Fitting a nanobody to ribosomal protein bS20

How does a binder grip a surface that is part grease and part charge? This site on bS20, a protein of the bacterial small ribosomal subunit, spans two helical stretches and a short loop. Its nonpolar side chains sit beside acids and amides, which are costly to pull out of water without a partner.

The target sequence: MATHKSALKRHRQNLKRRERNRQVKGGIRKGAKRVRMAVEAGDIELAQEWLAITIKRLDKAAEKGVIHKNNAARRKSRLTRLVNQAAAAQAQ

The starting nanobody: EVQLVESGGGVVQPGGSLRLSCAASGFTLRGGTMLWYRQAAGIERELIASIFIYGFTKYVDSVKGRFTISRDNSENTMYLQMNSLRAEDTGLYYCASLQVIISGGQVRSYKYWGQGTLVTVSS

In silico complex, binder last:
């Protein structure tokens, strides 16, 4: 009977998955914060740079099932709108 | 009333130096991002230097290493130290103040301009 080894392997895999998800979500939060800080500073180029990085993190997180695709789409839309509004205001 | 007043422009030989000043009244410079622009004849106004509210500075490549933006909060004044001046640096120099507020998912932006100070680099 091999159920003990299989259960222990699944437990180790679950711990690794939890830690990966925590790191991925942390990277998304950090990226979003940097986008907002750059917008508030009026640094549109930096805001666009961090927006692109954060979009890639959100897309990857949705692909891996760390967050729902609808959650990722909503967060991308909100951040993109902030950066676009900031860029338009500065261009005037 | 918010006002920005530039000074320190003038005529200088190539290789020379000038220090531009931008005095603010009606608000505190410490609370905003400050910018220097220049406009040469026949060219659109160009952002050349920025000092952000957290002290970061940025420059366009054409002035990097020659120009230094700084801020003196006690005098409520921003400066642009211009060294190694070239003929292509000739133009009208403007300071500007930028304040950006995010509220309710909306961005509100306020920009105030000075009237400009003329810099002429000629041999």
């Amino acid at each position: 009977m091999a159920t003990h080894k299989s259960a222990l392997k699944r437990h180790r895999q679950n711990l690794k998955r939890r830690e990966r998800n925590r790191q991925v979500k942390g990277g998304i939060r950090k990226g979003a914060k940097r986008v907002r800080m750059a917008v508030e500073a009026g640094d549109i180029e930096l805001a666009q740079e961090w927006l692109a990085i954060t979009i890639k993190r959100l897309d990857k997180a949705a692909e891996k099932g760390v967050i729902h695709k609808n959650n990722a789409a909503r967060r991308k839309s909100r951040l993109t709108r902030l950066v676009n509004q900031a860029a338009a205001a500065q261009a005037q | 009333e918010v006002q920005l007043v530039e000074s320190g422009g003038g005529v200088v030989q190539p290789g020379g130096s000038l220090r531009l000043s931008c005095a603010a009244s009606g608000f505190t410079l410490r609370g905003g991002t400050m910018l220097w622009y220049r406009q040469a004849a026949g060219i659109e106004r160009e952002l050349i230097a920025s000092i952000f509210i957290y002290g970061f500075t940025k420059y366009v490549d054409s002035v990097k290493g020659r120009f230094t933006i700084s801020r003196d909060n006690s005098e409520n004044t921003m400066y642009l130290q211009m060294n190694s001046l070239r003929a292509e640096d000739t133009g009208l120099y403007y300071c500007a103040s930028l304040q950006v507020i995010i509220s309710g998912g909306q961005v509100r932006s306020y920009k105030y301009w000075g009237q400009g100070t003329l810099v002429t680099v000629s041999s």

All structures and binding outcomes here come from computation, and none has been measured. Numbering runs sequentially along each chain, with no antibody scheme. Substituted residues belong to the nanobody, and the residues they touch belong to the target. Each design is built on the current lead, initially the starting nanobody.

1. F52R and V107M alter two binding loops. In CDR2, Phe52 rests on target Ala41 and Asp43. In CDR3, Val107 touches Val39, Leu82, Gln85 and Ala86, with a backbone hydrogen bond to Gln85. Against the current lead, predicted binding is worse. No reliable pose emerges, and neither substitution can be singled out.

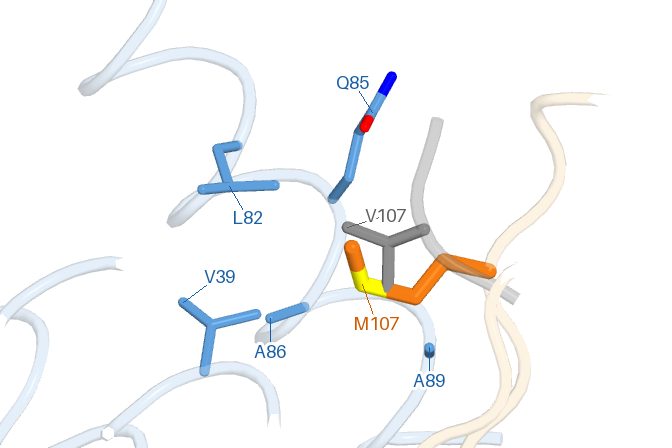
V107M near Val39, Leu82 and Gln85, with the old side chain gray, the new one orange and target residues blue. In every panel, a dashed line is a polar contact in that particular model; the text goes by what most predictions agree on, which may be fewer bonds.

2. I102K and V107L replace that same valine and CDR3's Ile102, which lies against target Val39, Glu40 and Leu82. My read of the prediction: probably a large loss in affinity. The binder's placement is uncertain, but burying a lysine's charge could be costly.

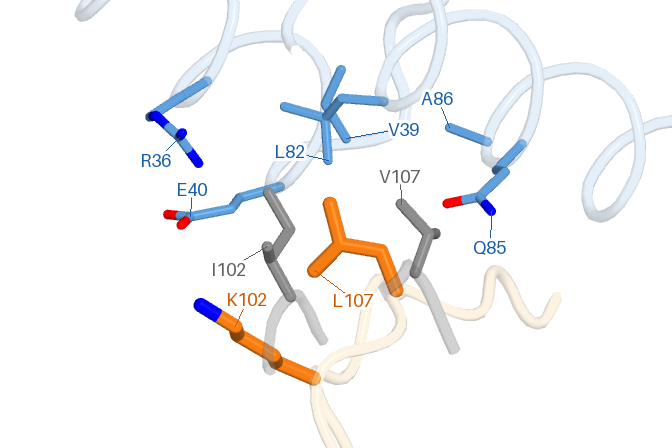
I102K and V107L beside target Val39, Glu40, Leu82 and Gln85.

3. V107M alone changes the valine that spans the two target helices. The model suggests that this lowers affinity, and offers no dependable pose. Methionine is thus unfavorable even without F52R, perhaps because its flexible chain fits this patch poorly.

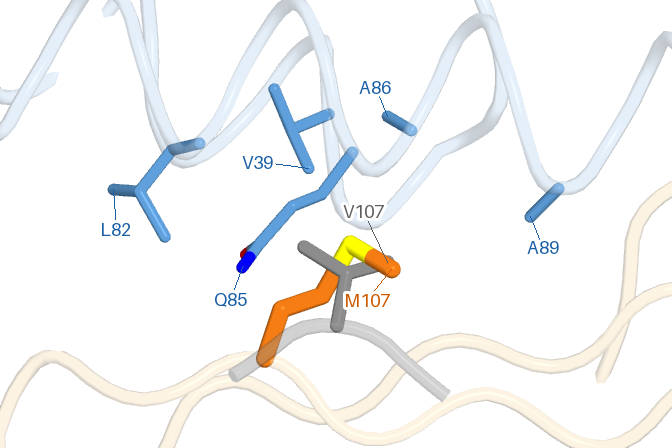
V107M among target Val39, Leu82, Gln85 and Ala86.

4. T33S shortens CDR1's Thr33, which hydrogen bonds to the backbone of target Ala41, while F52Y adds a hydroxyl to the ring on Ala41 and Asp43. Computed binding is equivalent to the current lead's, so neither is kept. The same contacts persist, plausibly because serine retains the hydroxyl and tyrosine the ring.

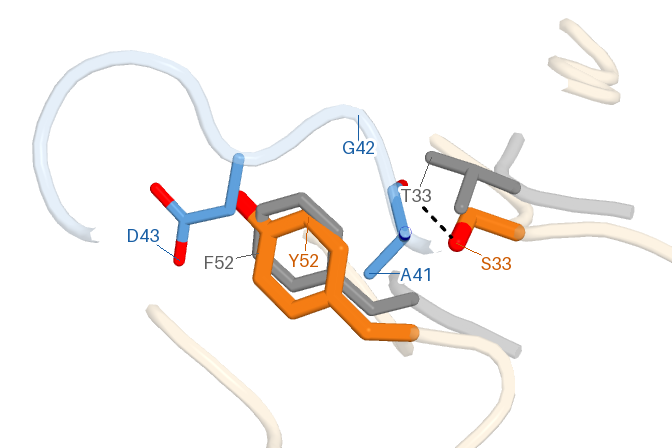
T33S and F52Y by target Ala41, Gly42 and Asp43.

5. F52K trades the ring on Ala41 and Asp43 for a positive charge. I read the prediction as probably no real difference, and the lead stays. Lys52 touches Asp43, binder Leu98 reaches Gln90, and binder Ile102 gains a backbone hydrogen bond to Glu40. Binder Lys58 loses its salt bridge to Asp43, which may cancel those gains.

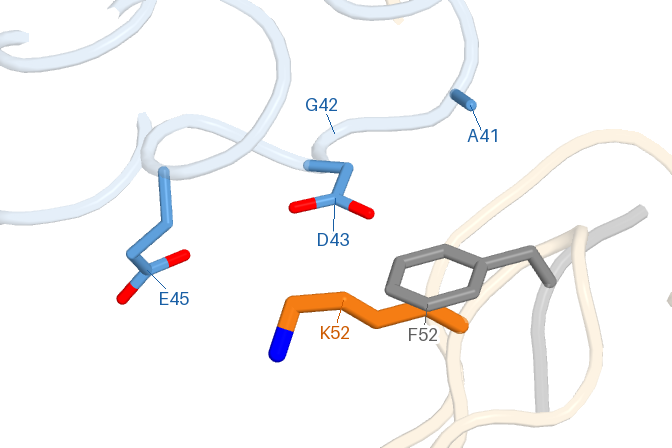
F52K near target Ala41, Asp43 and Glu45.

6. K58H replaces the CDR2 lysine paired with target Asp43, and S109F enlarges a CDR3 serine that grazes Ala89. Modelled affinity ends up far lower, with no trustworthy pose. A lost salt bridge or crowding by the phenyl ring could be responsible.

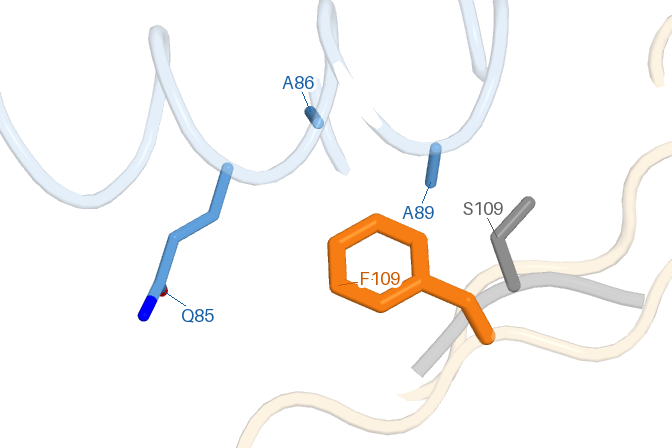
S109F alongside target Gln85, Ala86 and Ala89.

7. I102L reshapes the side chain on Val39, Glu40 and Leu82, while K111V replaces a CDR3 lysine with no lasting target contact. Compared with the current lead, this design is predicted to bind worse. Its pose is unresolved. Isoleucine's branching may matter, though K111V could also contribute.

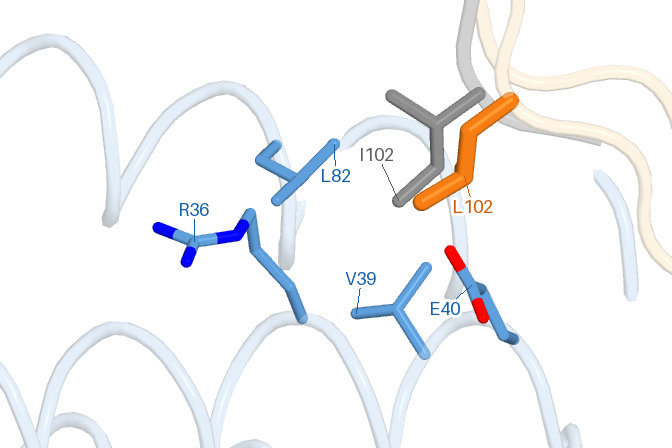
I102L amid target Arg36, Val39, Glu40 and Leu82.

8. V100R and I102H change two CDR3 residues that sit on target Val39 and Glu40, with Ile102 also meeting Leu82. My reading is a probable steep drop in computed affinity. No convincing complex forms. These polar replacements may suit the nonpolar contacts poorly, despite the acid nearby.

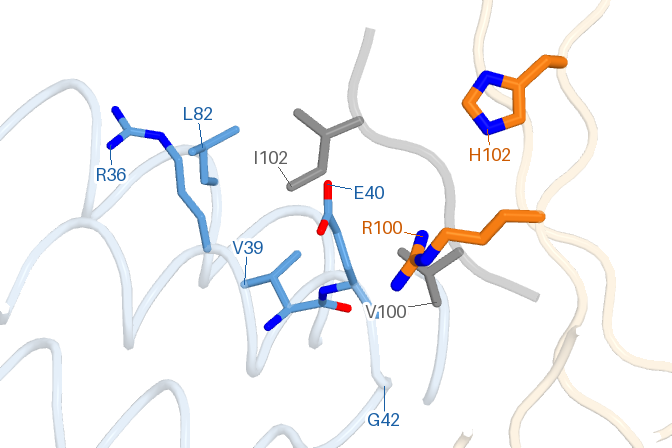
V100R and I102H, laid onto the current lead's pose, near target Val39, Glu40 and Leu82.

9. T33A removes the hydroxyl bonded to target Ala41, and I102S shrinks the side chain covering Val39, Glu40 and Leu82. The model puts affinity far below the lead's and cannot place the binder confidently. Losing the hydrogen bond, the nonpolar cover or both could explain it.

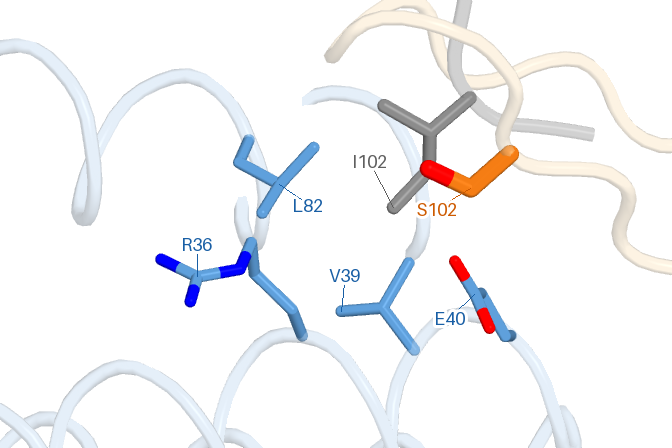
I102S facing target Val39, Glu40 and Leu82.

10. V107H puts an imidazole where valine meets Val39, Leu82, Gln85 and Ala86. Set against the current lead, its predicted binding is far worse. There is no firm pose to inspect, but histidine's polar nitrogens may lack partners on this largely nonpolar patch.

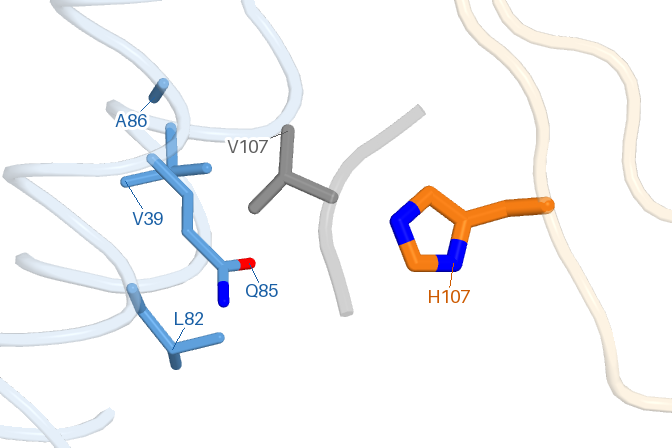
V107H, laid onto the current lead's pose, near target Val39, Leu82, Gln85 and Ala86.

11. Q106R replaces a CDR3 glutamine that only brushes target Gln85. My take on the prediction: probably no real change, so the lead stands. Binder Tyr54 gains a hydrogen bond to Asp43, but the arginine still just skims Gln85, likely too peripheral to matter.

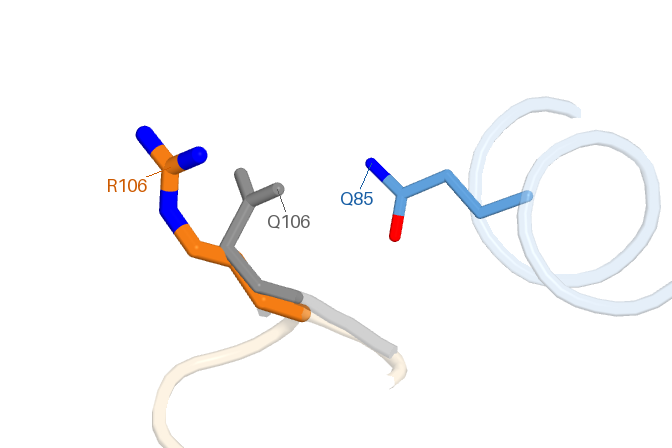
Q106R next to target Gln85.

12. F52Q swaps the ring on Ala41 and Asp43 for a neutral amide. The model suggests higher affinity, and this becomes the current lead. Gln52 lies against Gly42 and Asp43. Elsewhere, binder Tyr37 hydrogen bonds to the backbone of Gln90 and binder Leu98 meets Ala89 and Gln90, while binder Val107 leaves Ala86. A slimmer, uncharged side chain may suit the target loop and let the nanobody settle differently.

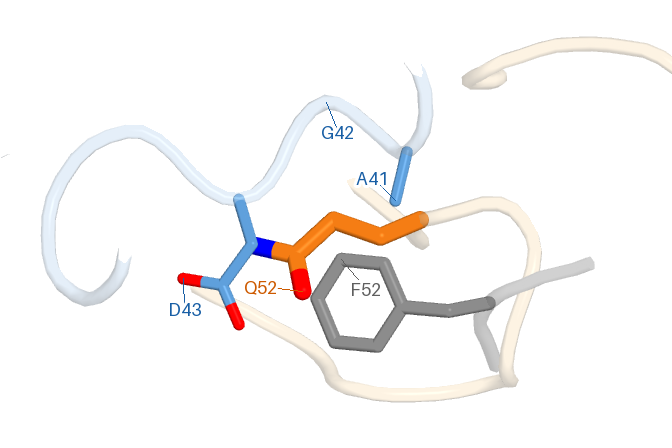
F52Q against target Ala41, Gly42 and Asp43.

13. V100I adds a carbon to the valine on Val39 and Glu40. Its predicted binding is judged equivalent to the current lead's, and it is not adopted. Ile100 keeps both contacts and reaches Ala86, apparently too small an addition to register.

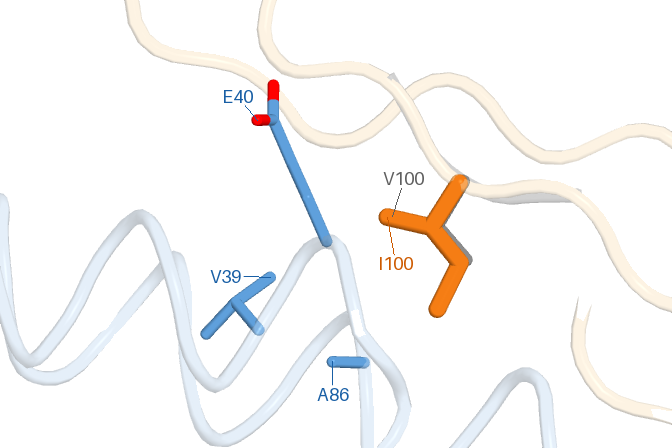
V100I between target Val39, Glu40 and Ala86.

14. F56R replaces a CDR2 ring with no steady target contact, while V100I again extends the valine on Val39 and Glu40. I read this as a probable gain in modelled affinity, and both enter the current lead. Arg56 lies against Asp43 and forms a salt bridge with it, and Ile100 again reaches Ala86. Since V100I alone is neutral, the new charge pair is the likelier cause.

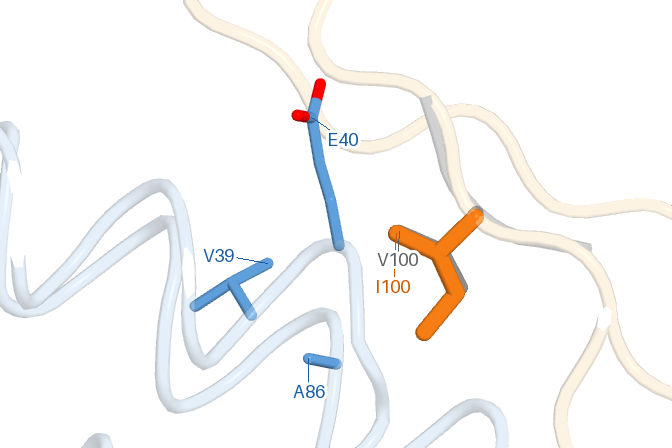
V100I with target Val39, Glu40 and Ala86.

15. I53R changes a CDR2 residue that touches target Ala41 and bonds with it backbone to backbone. L98Y changes the CDR3 leucine on Ala89 and Gln90. The model leaves affinity far lower than before. Arg53 still touches Ala41 but loses the hydrogen bond. Tyr98 bonds to the backbones of Ala89 and Gln90, yet binder Leu35 and Tyr37 let go of Gln90, and Ala86 passes from binder Ile100 to Val107. The new bonds seem not to repay this rearrangement.

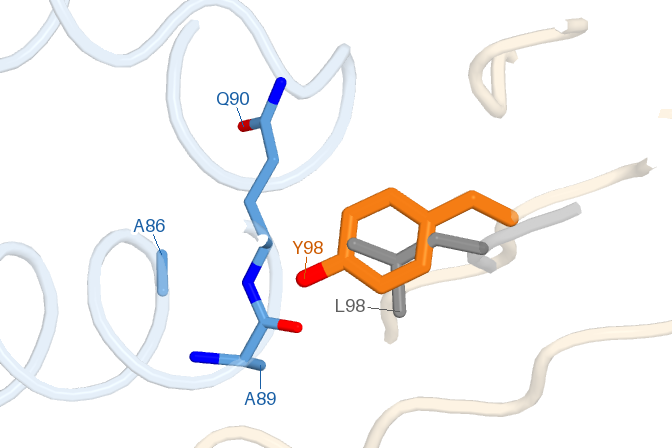
L98Y beside target Ala86, Ala89 and Gln90.

16. L35E puts an acid in place of the CDR1 leucine on target Gln90. I102T alters the isoleucine that now touches Arg36, Val39, Glu40 and Leu82, with a backbone hydrogen bond to Glu40. Against the current lead, computed binding is far worse. No clear pose results. Both substitutions make nonpolar contacts polar, so either could be at fault.

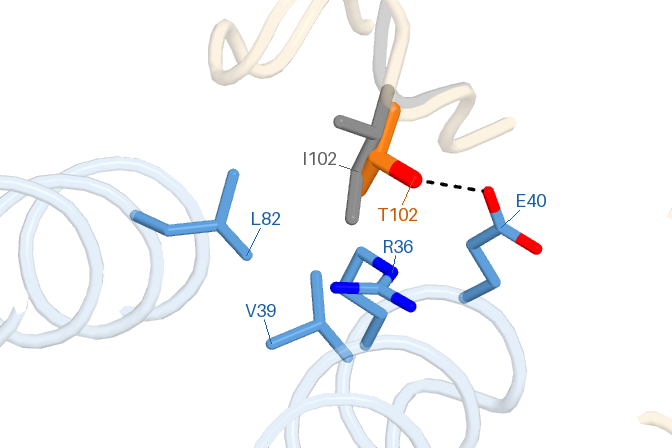
I102T near target Arg36, Val39, Glu40 and Leu82.

17. Y54P replaces the CDR2 tyrosine on Ala41, and L98F the leucine on Ala89 and Gln90. My read of the model: probably a loss in affinity. Pro54 makes no steady contact, while Phe98 keeps leucine's partners. Binder Val107 regains Ala86, but binder Leu35 and Tyr37 lose Gln90, and binder Ile53 loses its backbone bond to Ala41. Proline may distort CDR2, and a ring at 98 may displace its neighbors, as design 15 also hints.

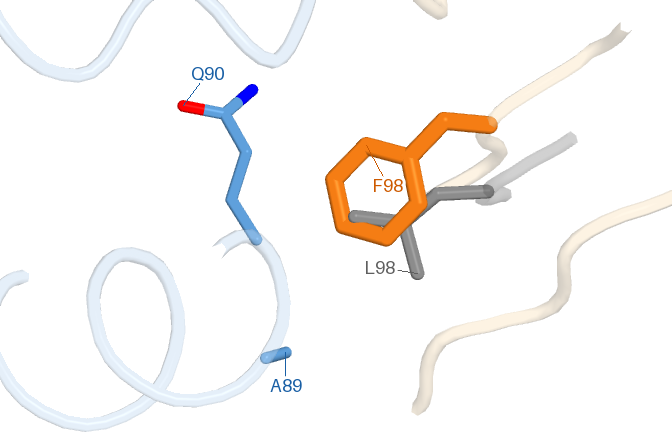
L98F by target Ala89 and Gln90.

18. Q52N shortens the amide on Gly42 and Asp43. V107F enlarges the valine that now touches Leu82 and Gln85, with a backbone hydrogen bond to the latter. The model suggests that affinity rises, and both join the current lead. Asn52 keeps its contacts and hydrogen bonds to Asp43. Phe107 gives up the backbone bond but spans Val39, Leu82, Gln85 and Ala86. Binder Tyr54 also reaches Asp43 and Leu46, and binder Trp113 meets Gln92. A rigid, nonpolar ring may fit where methionine and histidine do not, though the two substitutions' contributions cannot be separated.

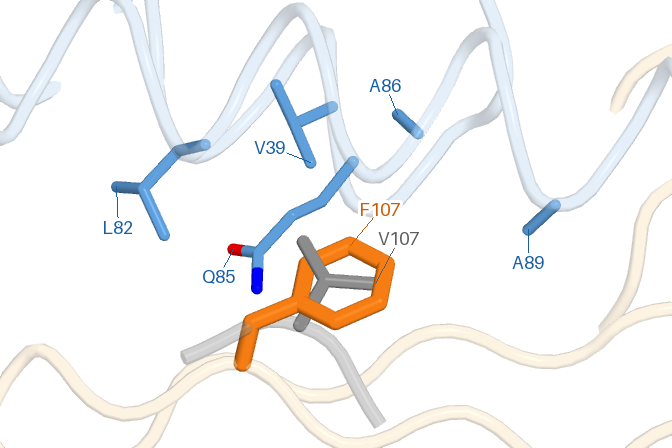
V107F among target Val39, Leu82, Gln85 and Ala86.

Design 18 ranks best overall and is predicted to bind far better than the start. Relative to that sequence, it carries F52N, F56R, V100I and V107F.

Its sequence: EVQLVESGGGVVQPGGSLRLSCAASGFTLRGGTMLWYRQAAGIERELIASINIYGRTKYVDSVKGRFTISRDNSENTMYLQMNSLRAEDTGLYYCASLQIIISGGQFRSYKYWGQGTLVTVSS

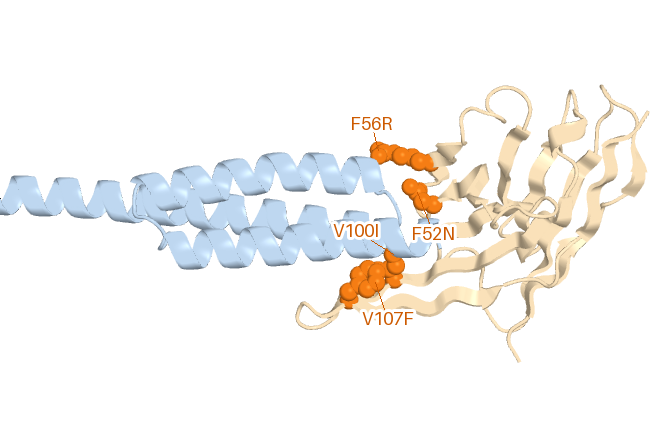
The whole final complex, with the target pale blue, the nanobody pale orange and side chains that differ from the start as orange spheres.

So what does bS20 want from a binder? The predictions favor nonpolar CDR3 side chains over target Val39, Leu82 and Ala86: valine or isoleucine at 100, isoleucine at 102, and phenylalanine at 107, the last tested only alongside Asn52. Around target Asp43, they favor a neutral amide at binder position 52 and arginine at 56, with binder Lys58 pairing with nearby Glu45.

The favored pose also holds the target's backbone. Binder Thr33 and Ile53 hydrogen bond to Ala41, binder Lys111 to Ala89, and binder Tyr37 to Gln90, against which the nanobody's leucines at 35 and 98 also rest.

The predictions argue against methionine and especially histidine at 107. Every design that replaces Ile102 or puts an aromatic ring at 98 also has lower predicted affinity, though each carries a second substitution. The safest reading is to keep those positions aliphatic and to point the nanobody's added charges and amides toward the acidic loop.